The target was a DnaA N-terminal domain-containing protein from Actinomycetota.

Target sequence: MGLDLLTLKAQWNDVLDCLERKDRIAWMAFFDARLASFDGTVLFLDYSDARKFGSSHEYQQARISHLTALKESMTEVLGENIEIQEIA

Starting nanobody, numbered sequentially along the chain: QVQLQESGGGLVQPGGSLRLSCAASGFTFSDYAMSWVRQAPGEGREWVSSISVKSGRPYYADSVKGRFTIARDNVKNTLYLLMDSLKSDDTAVYYCARRDYMYDETSWGQGTQVTVSS

The two are predicted to dock like this:
Amino acid sequence: MGLDLLTLKAQWNDVLDCLERKDRIAWMAFFDARLASFDGTVLFLDYSDARKFGSSHEYQQARISHLTALKESMTEVLGENIEIQEIA
Amino acid sequence: QVQLQESGGGLVQPGGSLRLSCAASGFTFSDYAMSWVRQAPGEGREWVSSISVKSGRPYYADSVKGRFTIARDNVKNTLYLLMDSLKSDDTAVYYCARRDYMYDETSWGQGTQVTVSS
Repeated sequence: MGLDLLTLKAQWNDVLDCLERKDRIAWMAFFDARLASFDGTVLFLDYSDARKFGSSHEYQQARISHLTALKESMTEVLGENIEIQEIA
Repeated sequence: QVQLQESGGGLVQPGGSLRLSCAASGFTFSDYAMSWVRQAPGEGREWVSSISVKSGRPYYADSVKGRFTIARDNVKNTLYLLMDSLKSDDTAVYYCARRDYMYDETSWGQGTQVTVSS
């Protein structure tokens, strides 16, 4: 069985720790996302819970500019190339 | 069973200081980023501060930078918020929070009231 959503969720704190080492500001862009679904290639992130947290995570451009660091962190921790999309 | 219990709130004059504590149990505290979030009556929640899991790096909302300090004690399983130079706008119930990505949950404490008034 390959990488699945449960494994991604179980290891997400390690991904975020790796991300923080690469780009401290990037951690702020992604820490409050929900991992909504994974189809084997694309991980879909949901930021609707950010409003419940009260954080200022409406920086879509900042998330785009930090996406490379997130993908590198996922490869390092999970050993797989995973694409990221945000649920609209 | 995840439990978060805040304490240390109270009534304080403008310019004063308070230290909030959040006692954590039922999970491996050192494995989670922890946050403080506040809510004034009739308003939405406002993120105040977070501390990352392994590096322990602090992050702050612009409204509290330079006045508040977040800290964690992984031996005592306790999260702290040291609040200095308090203003009336800081009046709120302060909650400690833990995000759990596995279960899509945020665990919240019961909150501690901070009132900044003369």

All structures and binding effects described here were inferred by computation, not measured.

The first mutant combined R57->F in CDR2 with M102->L in CDR3, and it outperformed the starting design in silico. The original nanobody could not be placed reliably on the target, whereas F57 now rested against target R24, and L102 against target L6, K9 and A10. Removing a positive charge near R24 may have helped, although the changes were not tested separately. This mutant became the reference, the best design so far and the basis for further changes.

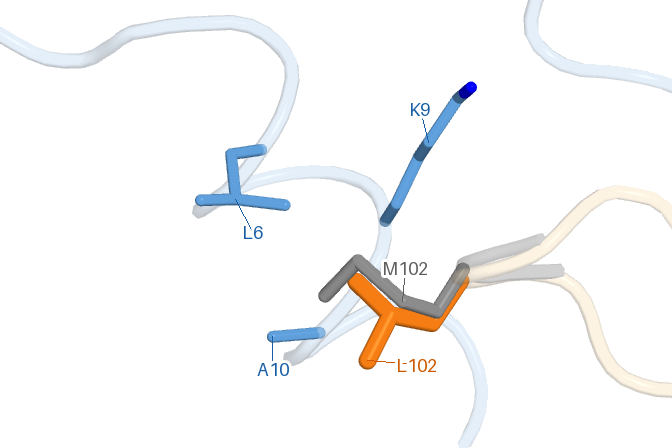
M102->L beside target L6, K9 and A10, with the old side chain gray, the new one orange and target residues blue. Here and below, any dashes link polar atoms that lie close in one sampled model; the text counts only contacts that most of the models share.

T106->V in CDR3 was predicted to be beneficial and was carried forward. Both side chains touched target F53, but valine replaces a hydroxyl with a methyl group, which probably suited the aromatic ring better. Binder R99 also gained packing against target D32.

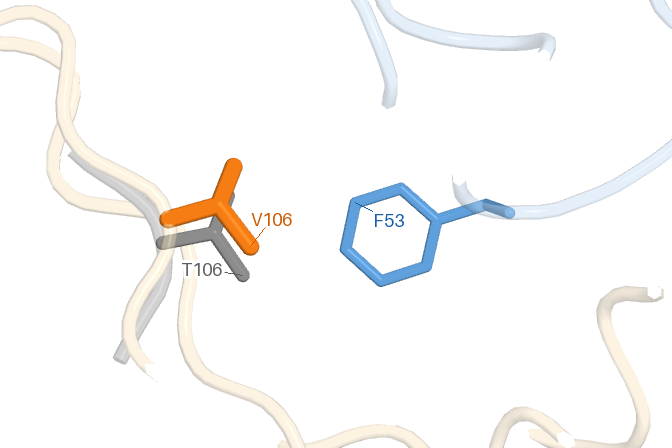
T106->V beside target F53.

With S52->H and Y59->K in CDR2, predicted affinity decreased sharply. Binder S52 and Y59 had both hydrogen-bonded to target E20 and touched W27, and the tyrosine had also covered target R24 and M28. The mutant had no reliable binding mode, perhaps because histidine crowded a small site or lysine brought positive charge near R24.

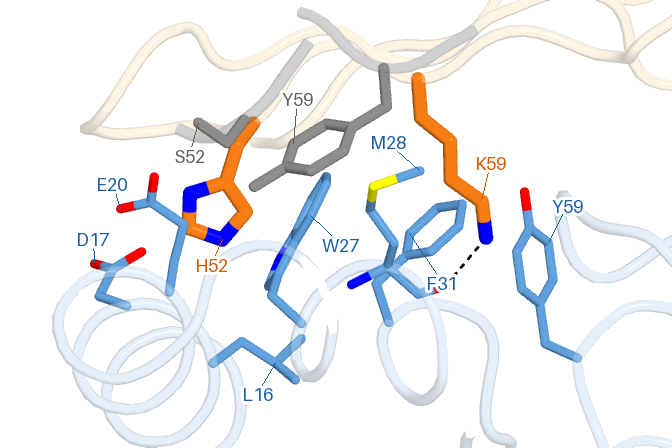
S52->H and Y59->K among target residues including E20, W27 and M28.

S50->W in CDR2 was predicted to be strongly deleterious. The serine had lain against target W27, and with tryptophan no convincing complex emerged. There was probably too little room for an indole ring.

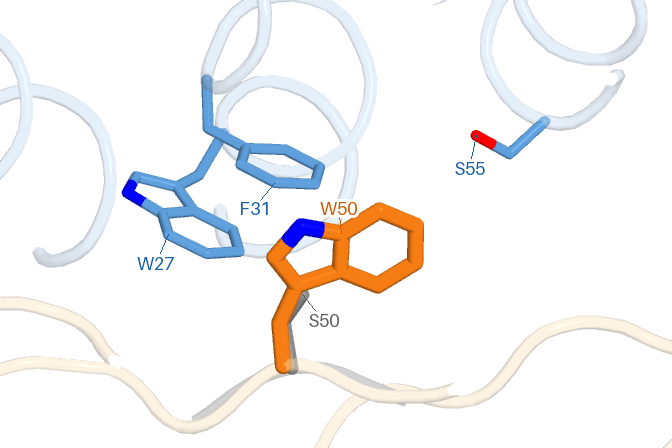
S50->W with target W27, F31 and S55.

A mutant pairing Y59->L with R99->Y in CDR3 underperformed the reference in silico by a wide margin. Leucine touched target M28 and F31 but gave up the hydrogen bond to E20 and the contacts with R24 and W27. Y99 met target K52, whereas arginine had touched target F53 and formed a salt bridge with D32. The losses at either site could have been responsible.

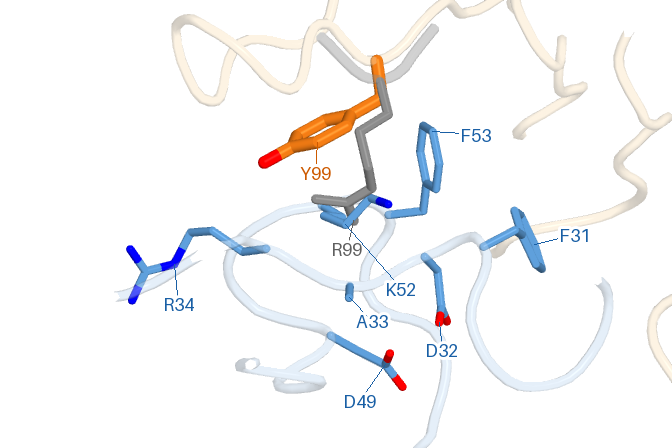
R99->Y near target D32, K52 and F53.

Predicted affinity was much lower with F57->E and Y59->I. E57 formed a salt bridge with target R24, but isoleucine, like leucine, reached only target M28 and F31. The new charge pair apparently could not make up for two aromatic rings and the tyrosine's hydrogen bond.

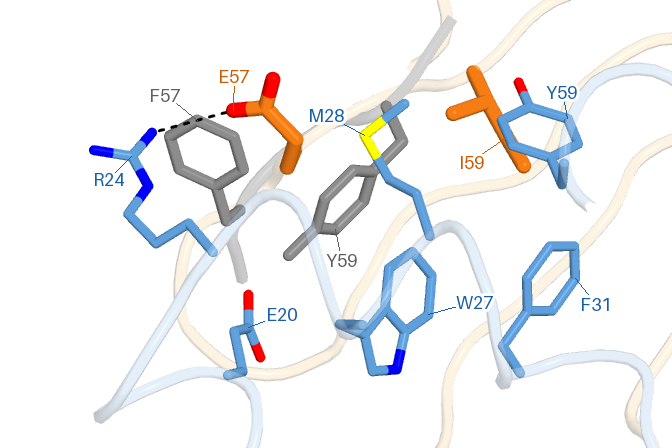
F57->E and Y59->I near target E20, R24, M28 and F31.

The CDR3 mutant Y101->I was inferior by the score. Tyrosine had nestled against target W12, N13 and L16 while hydrogen-bonding to the backbone of F31. Isoleucine touched only target K9 and W12, suggesting that it was too short for the site. A salt bridge appeared between binder K54 and target D17, but that between binder R99 and target D32 disappeared.

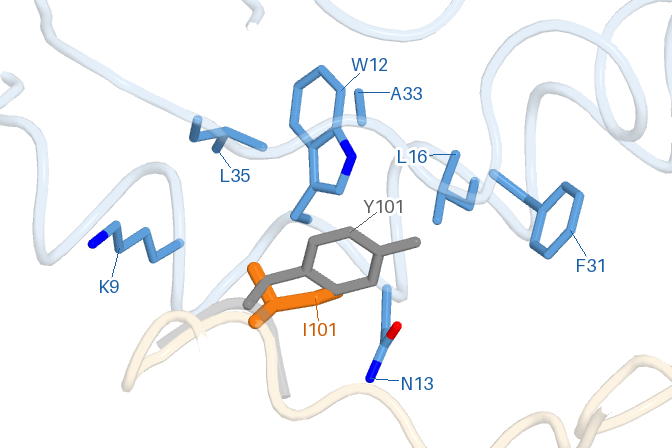
Y101->I with target K9, W12, N13 and L16.

D104->R in CDR3 greatly decreased predicted affinity. The aspartate had formed a salt bridge with target K9 and lain against R34, while the mutant could not be positioned with confidence. Repulsion between arginine and these basic neighbors was a likely cause.

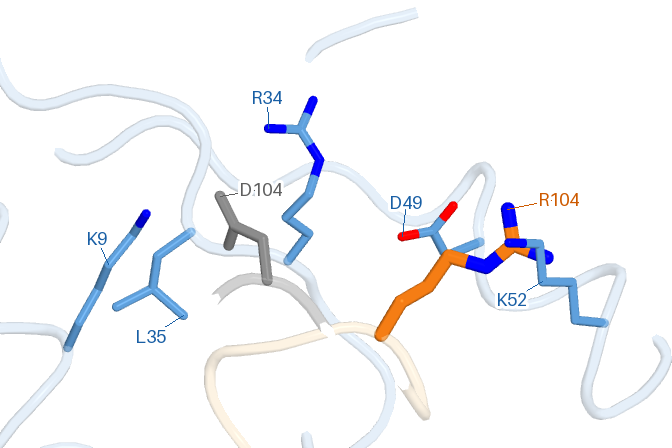
D104->R, overlaid on the earlier design's pose, near target K9 and R34.

Y101->N was predicted to be deleterious. Of the tyrosine's contacts, asparagine kept only target W12, and binder R99 again lost its salt bridge. A short polar side chain seemed unable to span this site, much like the aliphatic one.

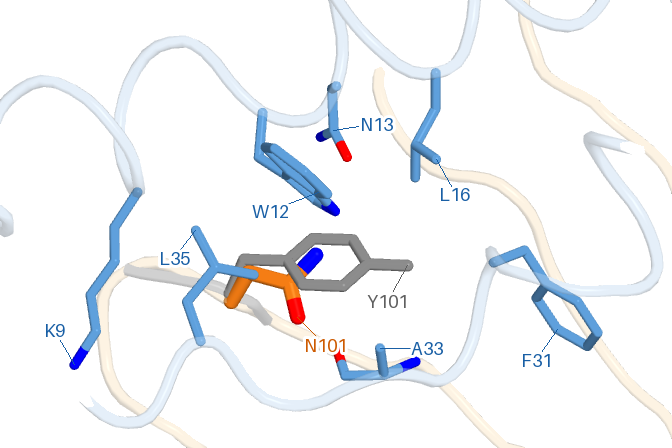
Y101->N with target W12, N13, L16 and F31.

The mutant carrying D31->S in CDR1 and D104->Q underperformed in silico. Binder position 31 only grazed target N13 in either form. Glutamine stayed against target K9 and R34 and added packing and a backbone hydrogen bond at L35, but lost the salt bridge. Other contacts shifted too, with binder S35 and V106 leaving target F53. The added hydrogen bonding apparently did not offset these losses.

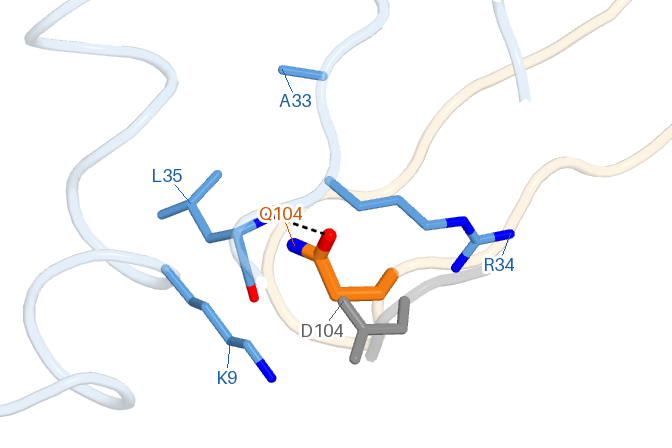
D104->Q beside target K9, R34 and L35.

With A33->L in CDR1 and R99->I, predicted affinity increased, and both changes entered the reference. Leucine kept the alanine's contact with target W27 and extended to F31. Isoleucine gave up the salt bridge to target D32 but touched F31 and F53, while binder D104 gained a salt bridge with target R34. Together, the nonpolar side chains probably covered this aromatic patch better, and the charge at position 99 was dispensable in this combination.

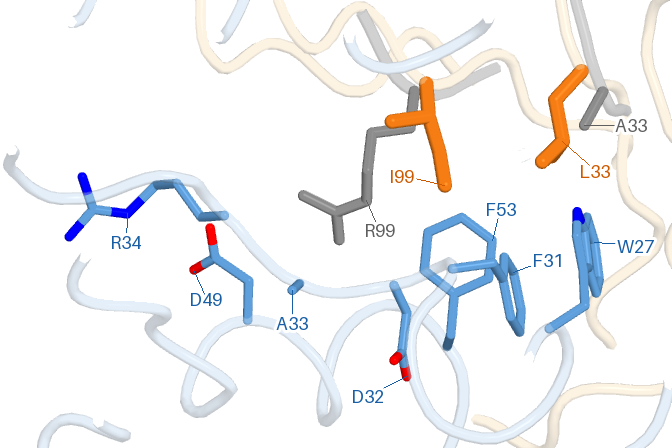
A33->L and R99->I near target W27, F31, D32 and F53.

The mutant with G56->I in CDR2 and L102->V was superior by the score and became the reference. Position 56 made no persistent target contact before or after. Valine touched target K9, where leucine had most recently touched L6 and A10. Binder S50 and I99 gained contacts with target F31 and D32, respectively, while Y101 lost packing on F31. These small shifts did not clearly explain the gain.

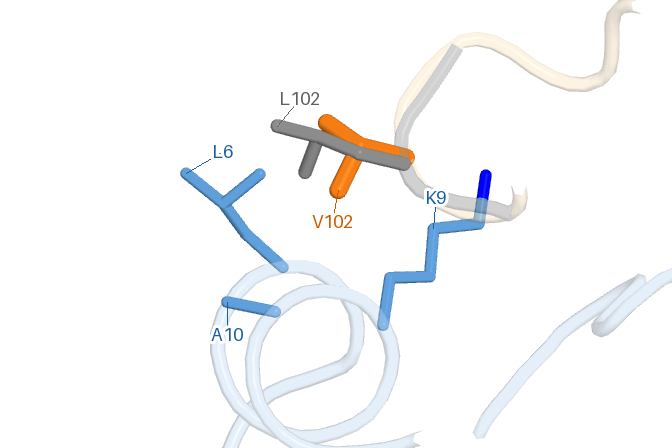
L102->V beside target L6, K9 and A10.

D31->S with Y101->F was predicted to be neutral, and the reference was retained. Position 31 still only brushed target N13. Phenylalanine preserved the packing against target W12, N13 and L16 without the backbone hydrogen bond. Set beside the isoleucine and asparagine mutants, this suggested that the ring mattered more than its hydroxyl.

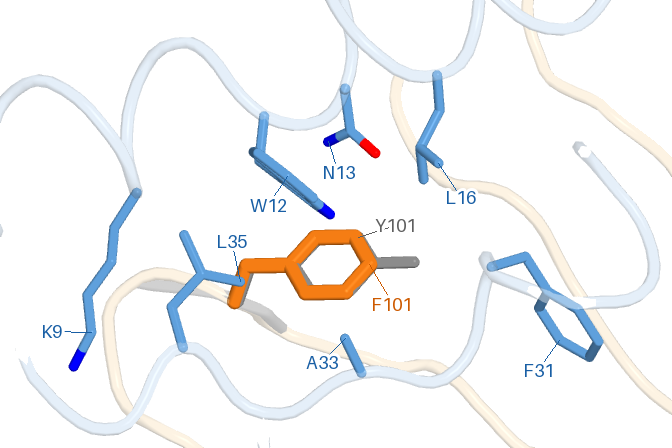
Y101->F with target W12, N13, L16 and F31.

Combining S52->Y and S55->R in CDR2 gave a much lower predicted affinity. Both serines had hydrogen-bonded to target E20. Tyrosine lost that bond and lay against target D17 and W27. Arginine formed salt bridges with target D17 and E20 but also approached the positively charged R21. Binder L33 and S50 lost contact with target F31, so the added bulk may have displaced neighboring parts of the interface.

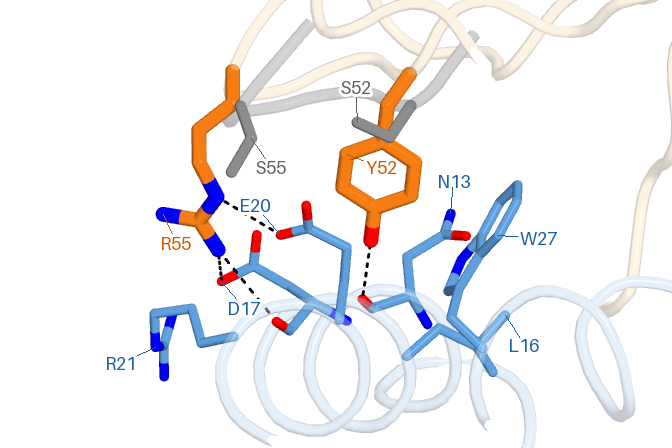
S52->Y and S55->R near target D17, E20, R21 and W27.

The mutant bearing F57->K and Y101->Q was far inferior by the score. Lysine touched target E20 and R24, placing a like charge beside the arginine that phenylalanine had covered. Glutamine kept target W12 and hydrogen-bonded to the backbone of target A33, but lost N13 and L16. Binder S55 also lost its bond to target E20. Repulsion and reduced packing may both have contributed.

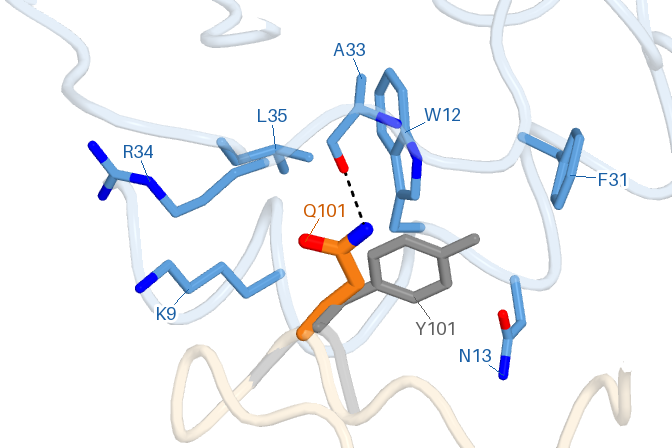
Y101->Q with target W12, N13 and A33.

S52->H together with Y101->H was predicted to be strongly deleterious. No dependable complex was modelled, leaving no evidence of the former contacts around target E20 and W12. Every mutant that enlarged binder S52 had fared very poorly, consistent with a tight site, although each also carried a second change.

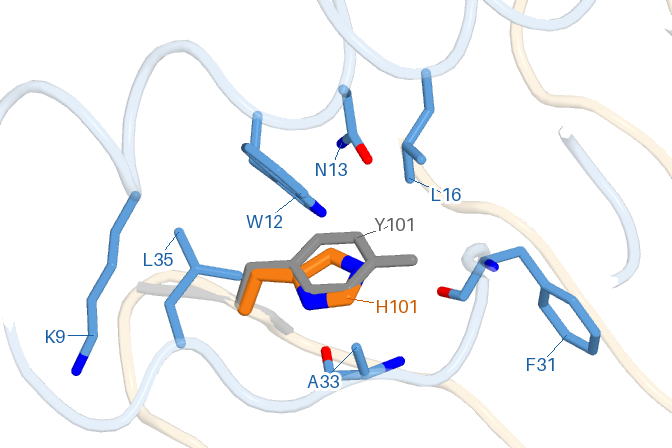
Y101->H with target W12, N13, L16 and F31.

The best design overall carried A33->L, G56->I, R57->F, R99->I, M102->V (by way of leucine) and T106->V. Its interface was modelled with confidence, and its predicted affinity was far higher than that of the starting design.

Final sequence: QVQLQESGGGLVQPGGSLRLSCAASGFTFSDYLMSWVRQAPGEGREWVSSISVKSIFPYYADSVKGRFTIARDNVKNTLYLLMDSLKSDDTAVYYCARIDYVYDEVSWGQGTQVTVSS

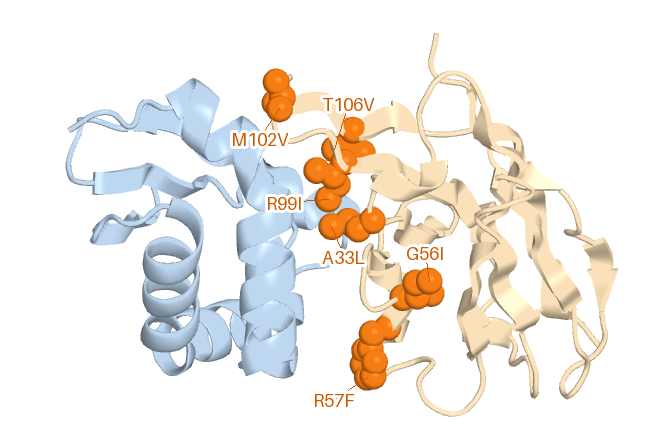
The final complex, with the target pale blue, the binder pale orange and side chains that differ from the start shown as orange spheres.

The predictions favored nonpolar coverage of target W27, M28, F31 and F53, supplied by binder L33, I99 and V106 along with framework V37, W47 and W108. They also favored hydroxyl groups around target E20, from small serines at binder positions 52 and 55 and tyrosine at 59. The preferred designs had phenylalanine at 57 against target R24, tyrosine or phenylalanine at 101 against target W12, N13 and L16, and aspartate at 104 beside target K9 and R34. The predictions argued against great bulk at binder position 50, short nonaromatic residues at 101 and positive charge at 104. On the less direct evidence of paired changes, they also disfavored enlarging 52 or 55, replacing the tyrosine at 59, and placing a positive charge beside target R24.